# A minibinder against a MoaD/ThiS family protein

An aromatic tyrosine, flanked by charged side chains and lying near a strip of leucines and methionine, marked the site on this target, a MoaD/ThiS family protein from Rhodospirillales. All structures and effects described here came from a predictive model rather than measurement, and real binding may differ.

Target sequence: MPATSRIRWYPPLDSVKGRETELVLEAPILMGELLKRFCREDAALQRFIPAGMENGDVAGFMVLQGETLLRPTDTVEPGANLDILSAIDGG

Starting binder, 88 residues: SLRELLRLFMKMRRGEGPEEEALRLLREEYEEVKDSLSEYSREVVEEAIDGLRKYVEGEEPLDEDTVRRYFVAVAILFMAKGEFYAAQ

Predicted complex (target, then binder):
Amino acid sequence: MPATSRIRWYPPLDSVKGRETELVLEAPILMGELLKRFCREDAALQRFIPAGMENGDVAGFMVLQGETLLRPTDTVEPGANLDILSAIDGG
Amino acid sequence: SLRELLRLFMKMRRGEGPEEEALRLLREEYEEVKDSLSEYSREVVEEAIDGLRKYVEGEEPLDEDTVRRYFVAVAILFMAKGEFYAAQ
């Protein structure tokens, strides 16, 4: 069943996506695949990928589904609320 | 743990406590890794600590921008401890 997820985007990602967006998912999707879709749809997100992890690698993002920190191989369920953060800084 | 700290911040976003425990855990986790952080990252986390302290002490209300700074600070700490990229 398709369901609408609400996504909170945290600084600095909110400068690209805004503070909150909606996502309609028709079926479960791997977290890594979902982030790759976002980066393809909004190329500006790619600048938040750590050096050496470019070309669709999404390791620079932290994704929470409810209170669970997801790995790229974990599944995002339709209707789940997400919090998406980047830990990329000038180090 | 950082997972406990994250849960406490989620509770605080819902208007629940305990905010004093959140401050204690944030300081504890920060002290554990602060020598490995850049100056910029230390400033970000320290600003979040100061903001949480002001909220705990009743000097300022908790607003959305402050909560968002807490989550950014937690993300920095996850990265520093290697927990952010464990799935790699």
């Amino acid at each position: 069943m398709p369901a609408t997820s609400r996504i909170r985007w945290y600084p600095p990602l909110d400068s690209v996506k805004g503070r909150e967006t909606e996502l309609v998912l028709e079926a479960p999707i791997l977290m890594g695949e979902l982030l790759k879709r976002f980066c393809r749809e909004d190329a500006a997100l790619q600048r938040f990928i750590p050096a050496g992890m470019e070309n669709g690698d999404v390791a620079g993002f932290m994704v929470l589904q409810g209170e669970t920190l997801l790995r790229p191989t974990d599944t995002v369920e339709p209707g789940a609320n997400l919090d998406i953060l980047s830990a990329i800084d000038g180090g | 743990s950082l997972r406990e700290l994250l849960r406490l911040f989620m509770k605080m976003r819902r208007g629940e406590g305990p905010e004093e425990e959140a401050l204690r855990l944030l300081r504890e986790e920060y002290e554990e890794v602060k020598d490995s952080l850049s100056e910029y990252s230390r400033e970000v986390v320290e600003e979040a600590i100061d903001g949480l302290r002001k909220y705990v002490e009743g000097e300022e209300p908790l607003d959305e921008d402050t909560v968002r700074r807490y989550f950014v600070a937690v993300a920095i700490l996850f990265m520093a401890k290697g927990e952010f990229y464990a799935a790699q």

The binder approached mainly through helices 1 and 4. Its Arg13 and Arg68 met the target's Tyr10 and nearby charges, while the later turns of helix 4 lay along the target's Leu85, Met62 and Ala87. Each mutant was compared with the parent, the best design up to that point.

## L37F+F71L+M79F

Binder Leu37, in a loop, had no lasting target contact. On helix 4, Phe71 touched target Tyr10 and Leu85, and Met79 touched target Ala87. The predicted affinity improved greatly, and this mutant became the parent.

The pose shifted. Leu71 added target Leu64 and Asp83 to its neighbours, Phe79 spread across target Gly60, Phe61, Met62, Ser86 and Ala87, and Phe37 stayed out of contact. A compact residue at 71 and a broad ring at 79 probably fitted the surface better, though no change was tested alone.

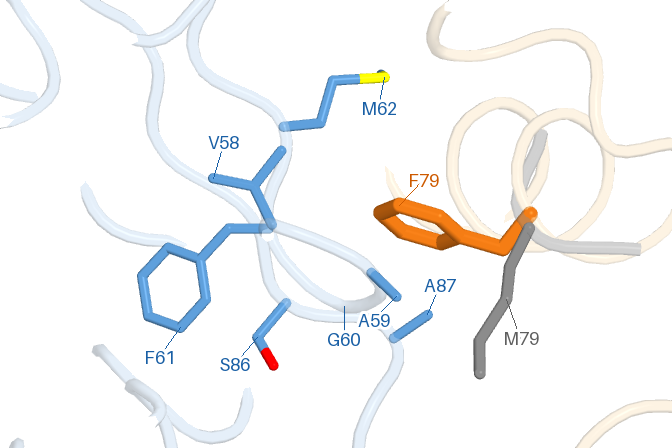
M79F near target Gly60, Phe61, Met62 and Ala87, with the old side chain gray, the new one orange and target residues blue. The close-ups each come from a single predicted structure, whose polar contacts are dashed; the description keeps to bonds found in a majority of the models.

## L6W+Y40R+F84Q

Binder Leu6, on helix 1, touched target Met62 and Leu64; Tyr40, on helix 3, grazed target Asp89; and Phe84, on helix 4, met target Phe61 and Met62. The mutant's modelled engagement with the target faded sharply.

Trp6 kept the same partners, Arg40 touched Asp89 without forming a salt bridge, and Gln84 hydrogen-bonded to the Phe61 backbone. That bond may have been poor compensation for lost hydrophobic contact.

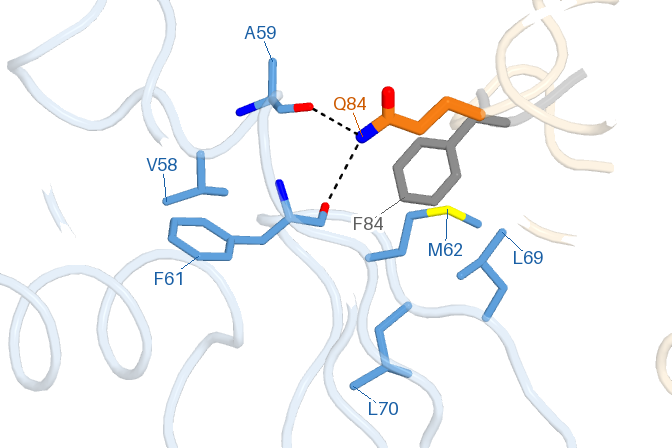
F84Q near target Phe61, Met62 and Leu69.

## R13A+R68K+Q88N

Binder Arg13, on helix 1, lay against target Arg8, hydrogen-bonded to Tyr10 and formed a salt bridge with Asp83. Binder Arg68, on helix 4, touched target Tyr10 and Arg19, hydrogen-bonded to the Trp9 backbone and bridged to Asp14. The terminal Gln88 touched target Arg71. The predicted consequence for complex formation was a large loss.

No reliable arrangement emerged. Alanine cannot make Arg13's polar bonds, and lysine lacks arginine's flat, multi-donor guanidinium group, so both sides of Tyr10 may have lost support.

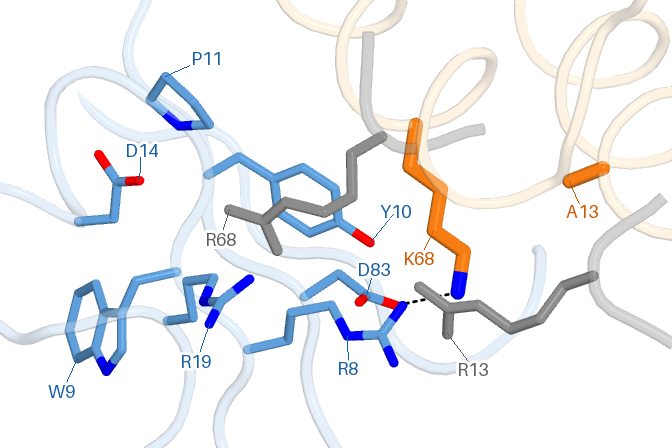
R68K and R13A near target Arg8, Tyr10, Asp14 and Asp83.

## Y40E+R68E

Binder Tyr40 brushed target Asp89, while Arg68 linked target Trp9, Tyr10 and Asp14 despite the like charge of Arg19. In the model, this mutant bound less strongly than the parent.

Glu68 bridged to target Arg8 and Arg19, but the bonds to Trp9 and Asp14 disappeared, as did binder Asp65's bridge to Arg19. Glu40 also put a negative charge beside Asp89. The new salt bridges apparently did not cover these costs.

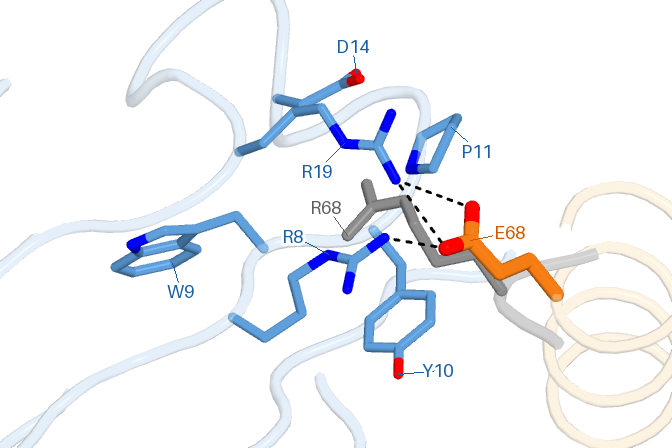
R68E near target Arg8, Tyr10, Asp14 and Arg19.

## A75S+F84I

On helix 4, binder Ala75 rested against target Leu85, and Phe84 against target Phe61 and Met62. The computed affinity improved, and both changes were carried forward.

Ser75 still touched Leu85, and Ile84 retained only Met62. Both positions kept their general character, one small and one hydrophobic, but the contacts did not explain the gain.

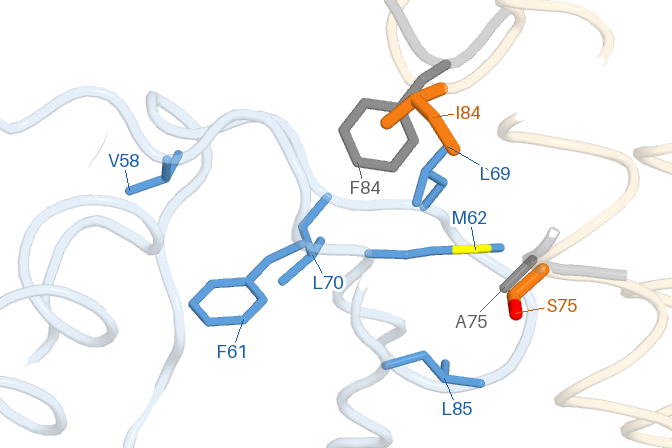
F84I and A75S near target Phe61, Met62 and Leu85.

## M10N+S41T

Binder Met10, on helix 1, lay against the target loop at Gly66 and Glu67, and Ser41, on helix 3, hydrogen-bonded to target Asp89. Predicted engagement weakened greatly.

The model could not place the binder with certainty. Asparagine is shorter, more polar and less suited to a helix than methionine, while threonine's methyl group might have disturbed the hydrogen bond.

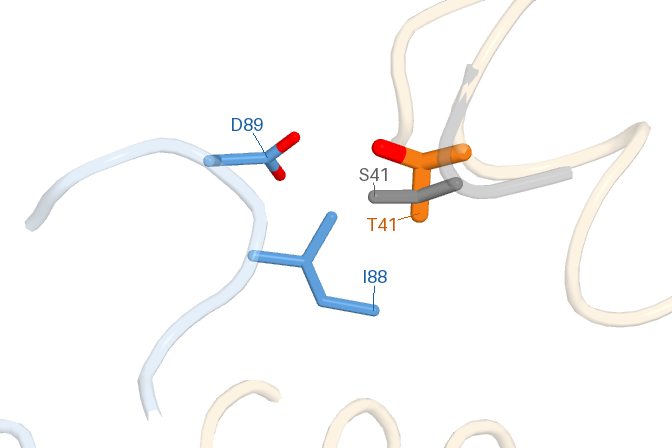
S41T overlaid on the parent's pose, near target Ile88 and Asp89.

## R7A+R68Q

Binder Arg7, on helix 1, touched target Glu67, and Arg68 made its bonds to target Trp9 and Asp14. The computed effect on complex formation was a major loss.

Ala7 fell out of contact, and Gln68 kept only Tyr10. Neutral glutamine cannot form the Asp14 salt bridge, a plausible cost even though binder Arg14 gained one with Glu67.

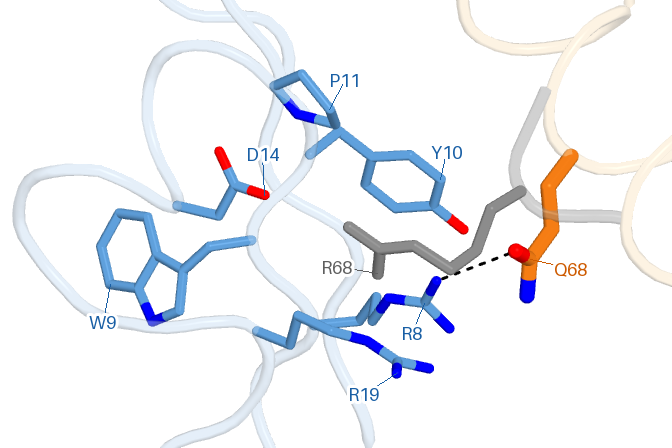
R68Q near target Trp9, Tyr10, Asp14 and Arg19.

## L6F+S41E

Binder Leu6 touched target Met62, Leu64 and Glu67, and Ser41 hydrogen-bonded to target Asp89. This mutant was predicted to bind far more weakly than the parent.

Its position on the target was uncertain. Glutamate would face another acid at Asp89, and a ring at 6 may have been too bulky, consistent with the earlier tryptophan mutant.

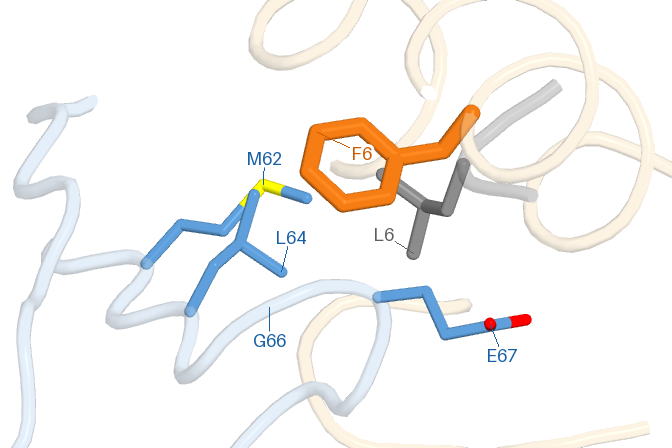
L6F overlaid on the parent's pose, near target Met62, Leu64 and Glu67.

## R13A+R68E+F79M

Binder Arg13 and Arg68 bridged to target Asp83 and Asp14 respectively, while Phe79 covered the target patch around Phe61 and Ala87. The expected affinity declined steeply.

No trustworthy complex was obtained. Removing both arginines and the ring probably weakened both ends of the interface at once.

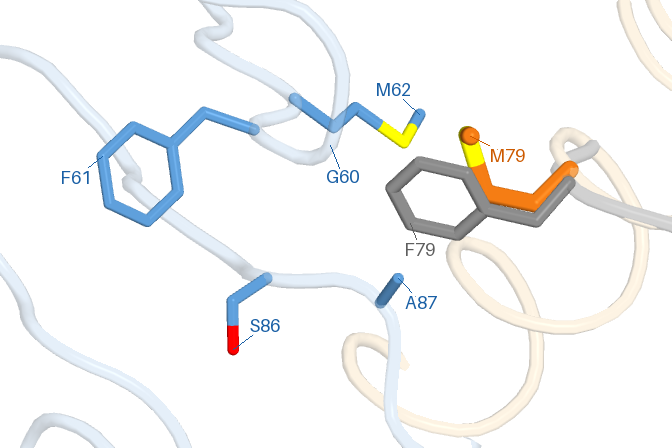
F79M overlaid on the parent's pose, near target Phe61, Met62 and Ala87.

## M10R+E64R

Binder Met10 touched target Gly66 and Glu67, and Glu64, on helix 4, only skimmed target Arg19. Engagement fell away markedly in the prediction.

The binder adopted a different pose, with Arg64 bridging to target Glu67 and Arg10 making no consistent contact. The added positive charges may have favored this rearrangement over the parent's fit.

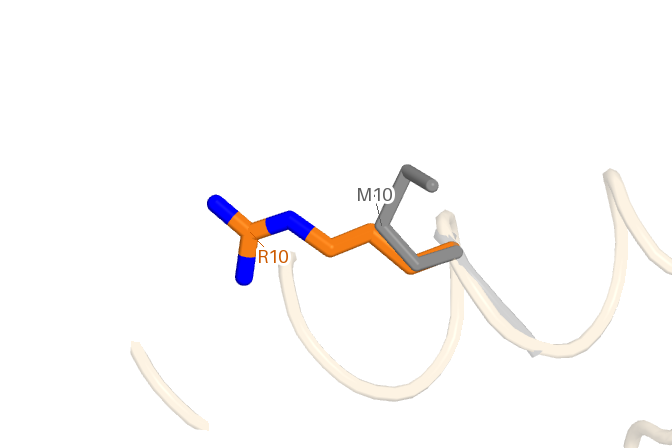
M10R with the parent overlaid on the new pose, where no target residue was close enough to draw.

## R68H+Y85L

Binder Arg68 bonded to target Trp9 and Asp14. Binder Tyr85, late in helix 4, hydrogen-bonded to the target's Phe61 backbone and touched its Arg71 and Pro72. The modelled result for complex formation was a heavy loss.

The binding geometry was unresolved. Histidine is shorter than arginine and mostly neutral, and leucine has no hydroxyl, so polar links were probably lost at both positions.

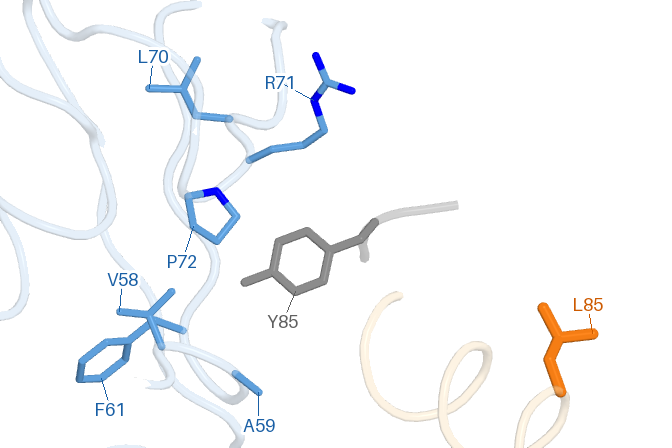
Y85L overlaid on the parent's pose, near target Phe61, Arg71 and Pro72.

## R13T+V72A+Y85N

Binder Arg13 bonded to target Tyr10 and Asp83, Val72 on helix 4 touched Tyr10, and Tyr85 met target Phe61, Arg71 and Pro72. By the model's estimate, this mutant bound much less strongly than the parent.

No dependable pose was found. Every replacement was smaller and may have fallen short of its partners.

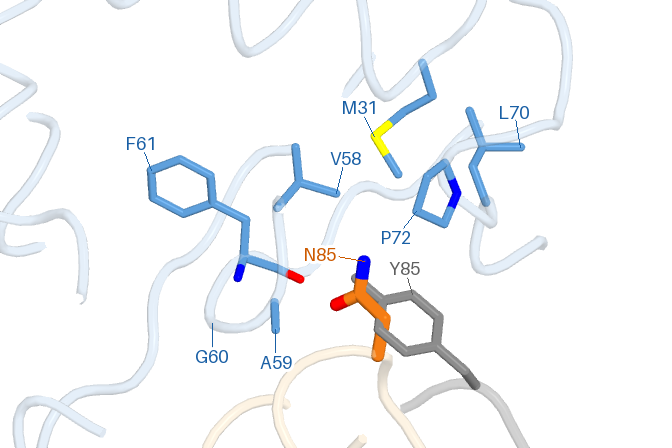
Y85N overlaid on the parent's pose, near target Phe61, Leu70 and Pro72.

## R13A+F79M

Binder Arg13 joined target Arg8, Tyr10 and Asp83, and Phe79 spanned target Gly60 to Met62, Ser86 and Ala87. The predicted affinity dropped substantially.

Ala13 hardly reached Tyr10, and Met79 kept only Ala87. The pose shifted, moving binder Met10 from the Gly66 loop to Tyr10 and Asp83. Keeping Arg68 was apparently not enough to offset these losses.

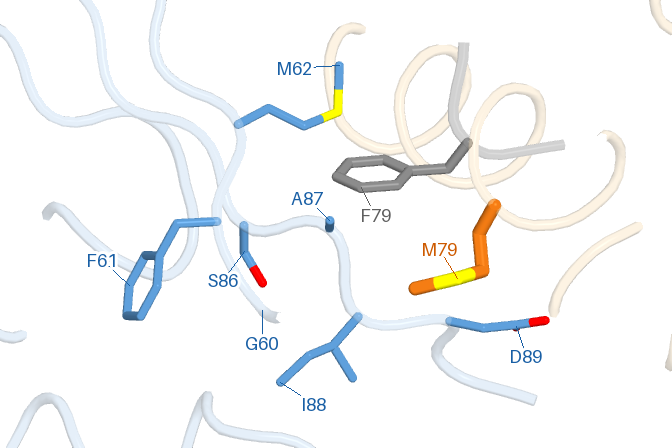
F79M near target Phe61, Met62, Ser86 and Ala87.

## E32K+R68E

Binder Glu32, on helix 2, had no regular target contact, whereas Arg68 engaged target Trp9, Tyr10, Asp14 and Arg19. Computed engagement diminished greatly.

Lys32 remained off the interface. Glu68 touched Tyr10 and bridged to Arg19, but lost Trp9 and Asp14. This made position 68 the likelier cause, although an indirect effect of Lys32 could not be excluded.

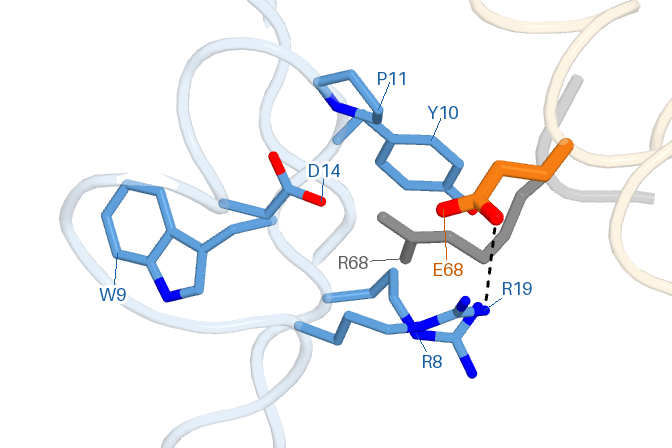
R68E near target Trp9, Tyr10, Asp14 and Arg19.

## F37L+F78H

Binder Phe37 lay in its loop without a stable target partner, and Phe78, on helix 4, touched target Met62 and Leu69. The predicted consequence for complex formation was a gain, and this mutant became the parent.

The restored Leu37 stayed out of contact, and His78 kept only Met62. Binder Leu6 and Ile84 lost Met62, and Tyr85 lost its hydrogen bond to target Phe61. A smaller, more polar ring may have suited this spot, but the contacts offered no clear explanation.

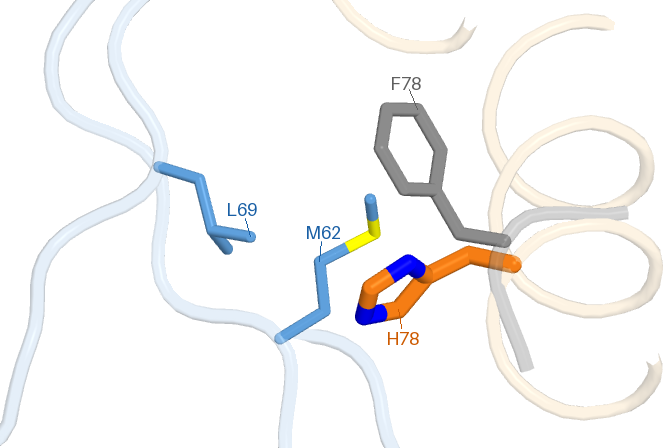
F78H near target Met62 and Leu69.

## F9Y+R68E

Binder Phe9, on helix 1, touched target Asp83, and Arg68 still bonded to target Trp9 and Asp14. This mutant was expected to bind far less strongly than the parent.

Tyr9 met target Leu64 instead, and helix 1 lost some contact with Gly66 and Glu67. Glu68 again paired with target Arg8 and Arg19, seemingly an inadequate substitute for arginine's bonds.

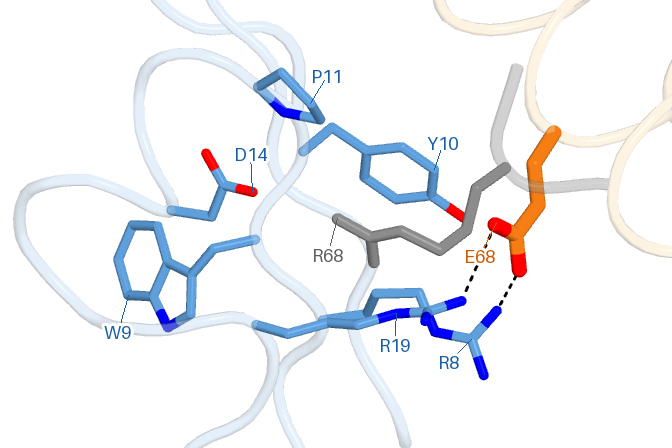
R68E near target Arg8, Tyr10, Asp14 and Arg19.

## R13Y+S41K+F79L

Binder Arg13 bonded to target Tyr10 and Asp83, Ser41 now only grazed target Asp89, and Phe79 covered the Phe61 and Ala87 patch. The modelled affinity declined sharply.

The complex had no well-defined geometry. Tyrosine cannot form the Asp83 salt bridge and leucine offers less surface than phenylalanine, losses that probably outweighed any attraction between Lys41 and Asp89.

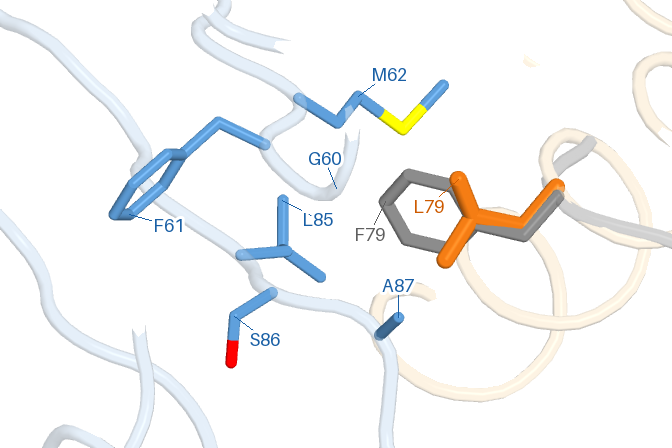
F79L overlaid on the parent's pose, near target Phe61, Met62 and Ala87.

## M10D+L71F

Binder Met10 touched target Gly66 and Glu67, and Leu71 sat among target Tyr10, Leu64, Asp83 and Leu85. Predicted engagement faded severely.

The model settled on no credible placement. Aspartate would likely repel Glu67, and phenylalanine, though accommodated in the starting pose, may have crowded the shifted one.

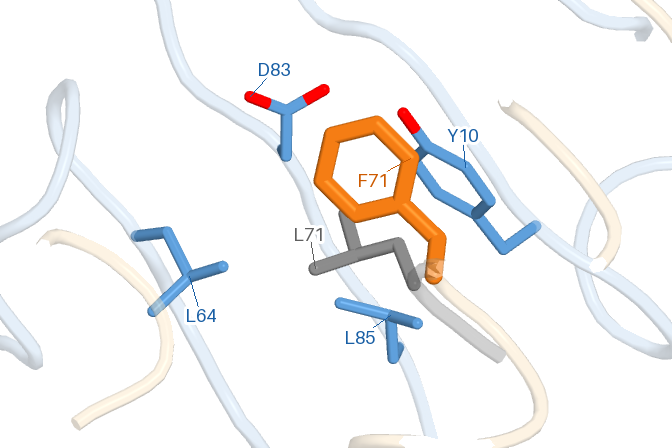
L71F overlaid on the parent's pose, near target Tyr10, Leu64, Asp83 and Leu85.

## M10K+R68V

Binder Met10 lay along target Gly66 and Glu67, and Arg68 bonded to target Trp9 and Asp14. The computed outcome for complex formation was a large loss.

Lys10 touched Glu67 without a salt bridge, and Val68 touched target Tyr10 and Pro11. Nonpolar contact alone apparently could not replace arginine's polar bonds.

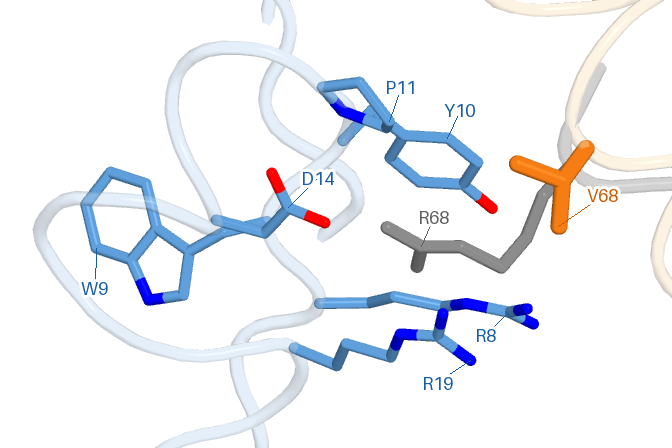
R68V near target Tyr10, Pro11, Asp14 and Arg19.

## The final design and what the predictions favored

The best design came from the F37L+F78H mutant and differed from the start by F71L+A75S+F78H+M79F+F84I, all on helix 4. Its interface was modelled with confidence, and its predicted binding was far better than the start's.

Final sequence: SLRELLRLFMKMRRGEGPEEEALRLLREEYEEVKDSLSEYSREVVEEAIDGLRKYVEGEEPLDEDTVRRYLVAVSILHFAKGEIYAAQ

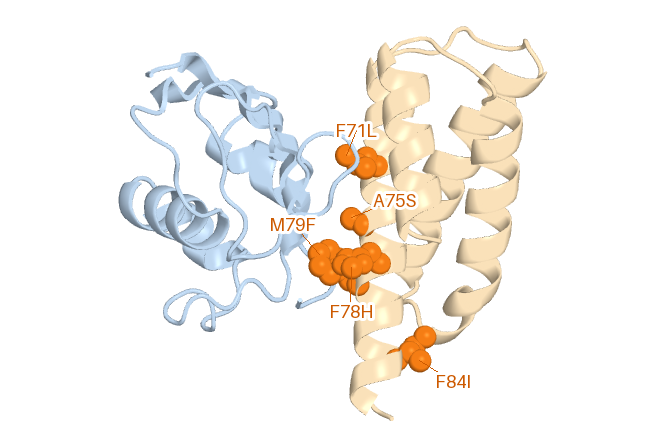
The final complex, with the target pale blue, the binder pale orange and side chains that differ from the start as orange spheres.

Because changes always came in groups, each preference was an inference. Around target Tyr10, the predictions favored arginines at binder positions 13 and 68, the first reaching Asp83 and the second Asp14 and the Trp9 backbone. Every mutant that replaced either fared worse, even when it gained salt bridges to the target's arginines.

Along the hydrophobic strip, they favored leucine at binder 71 between target Tyr10, Leu64 and Leu85, a small residue at 75, and phenylalanine at 79 over target Gly60 to Met62 and Ala87. Histidine at 78 and isoleucine at 84 were compatible with gains. On helix 1, Leu6 and Met10 suited the target surface from Leu64 to Glu67.

The predictions argued against aromatic bulk at binder 6, polar or charged residues at 10, smaller residues at 79 or 85, and acids facing target Asp89.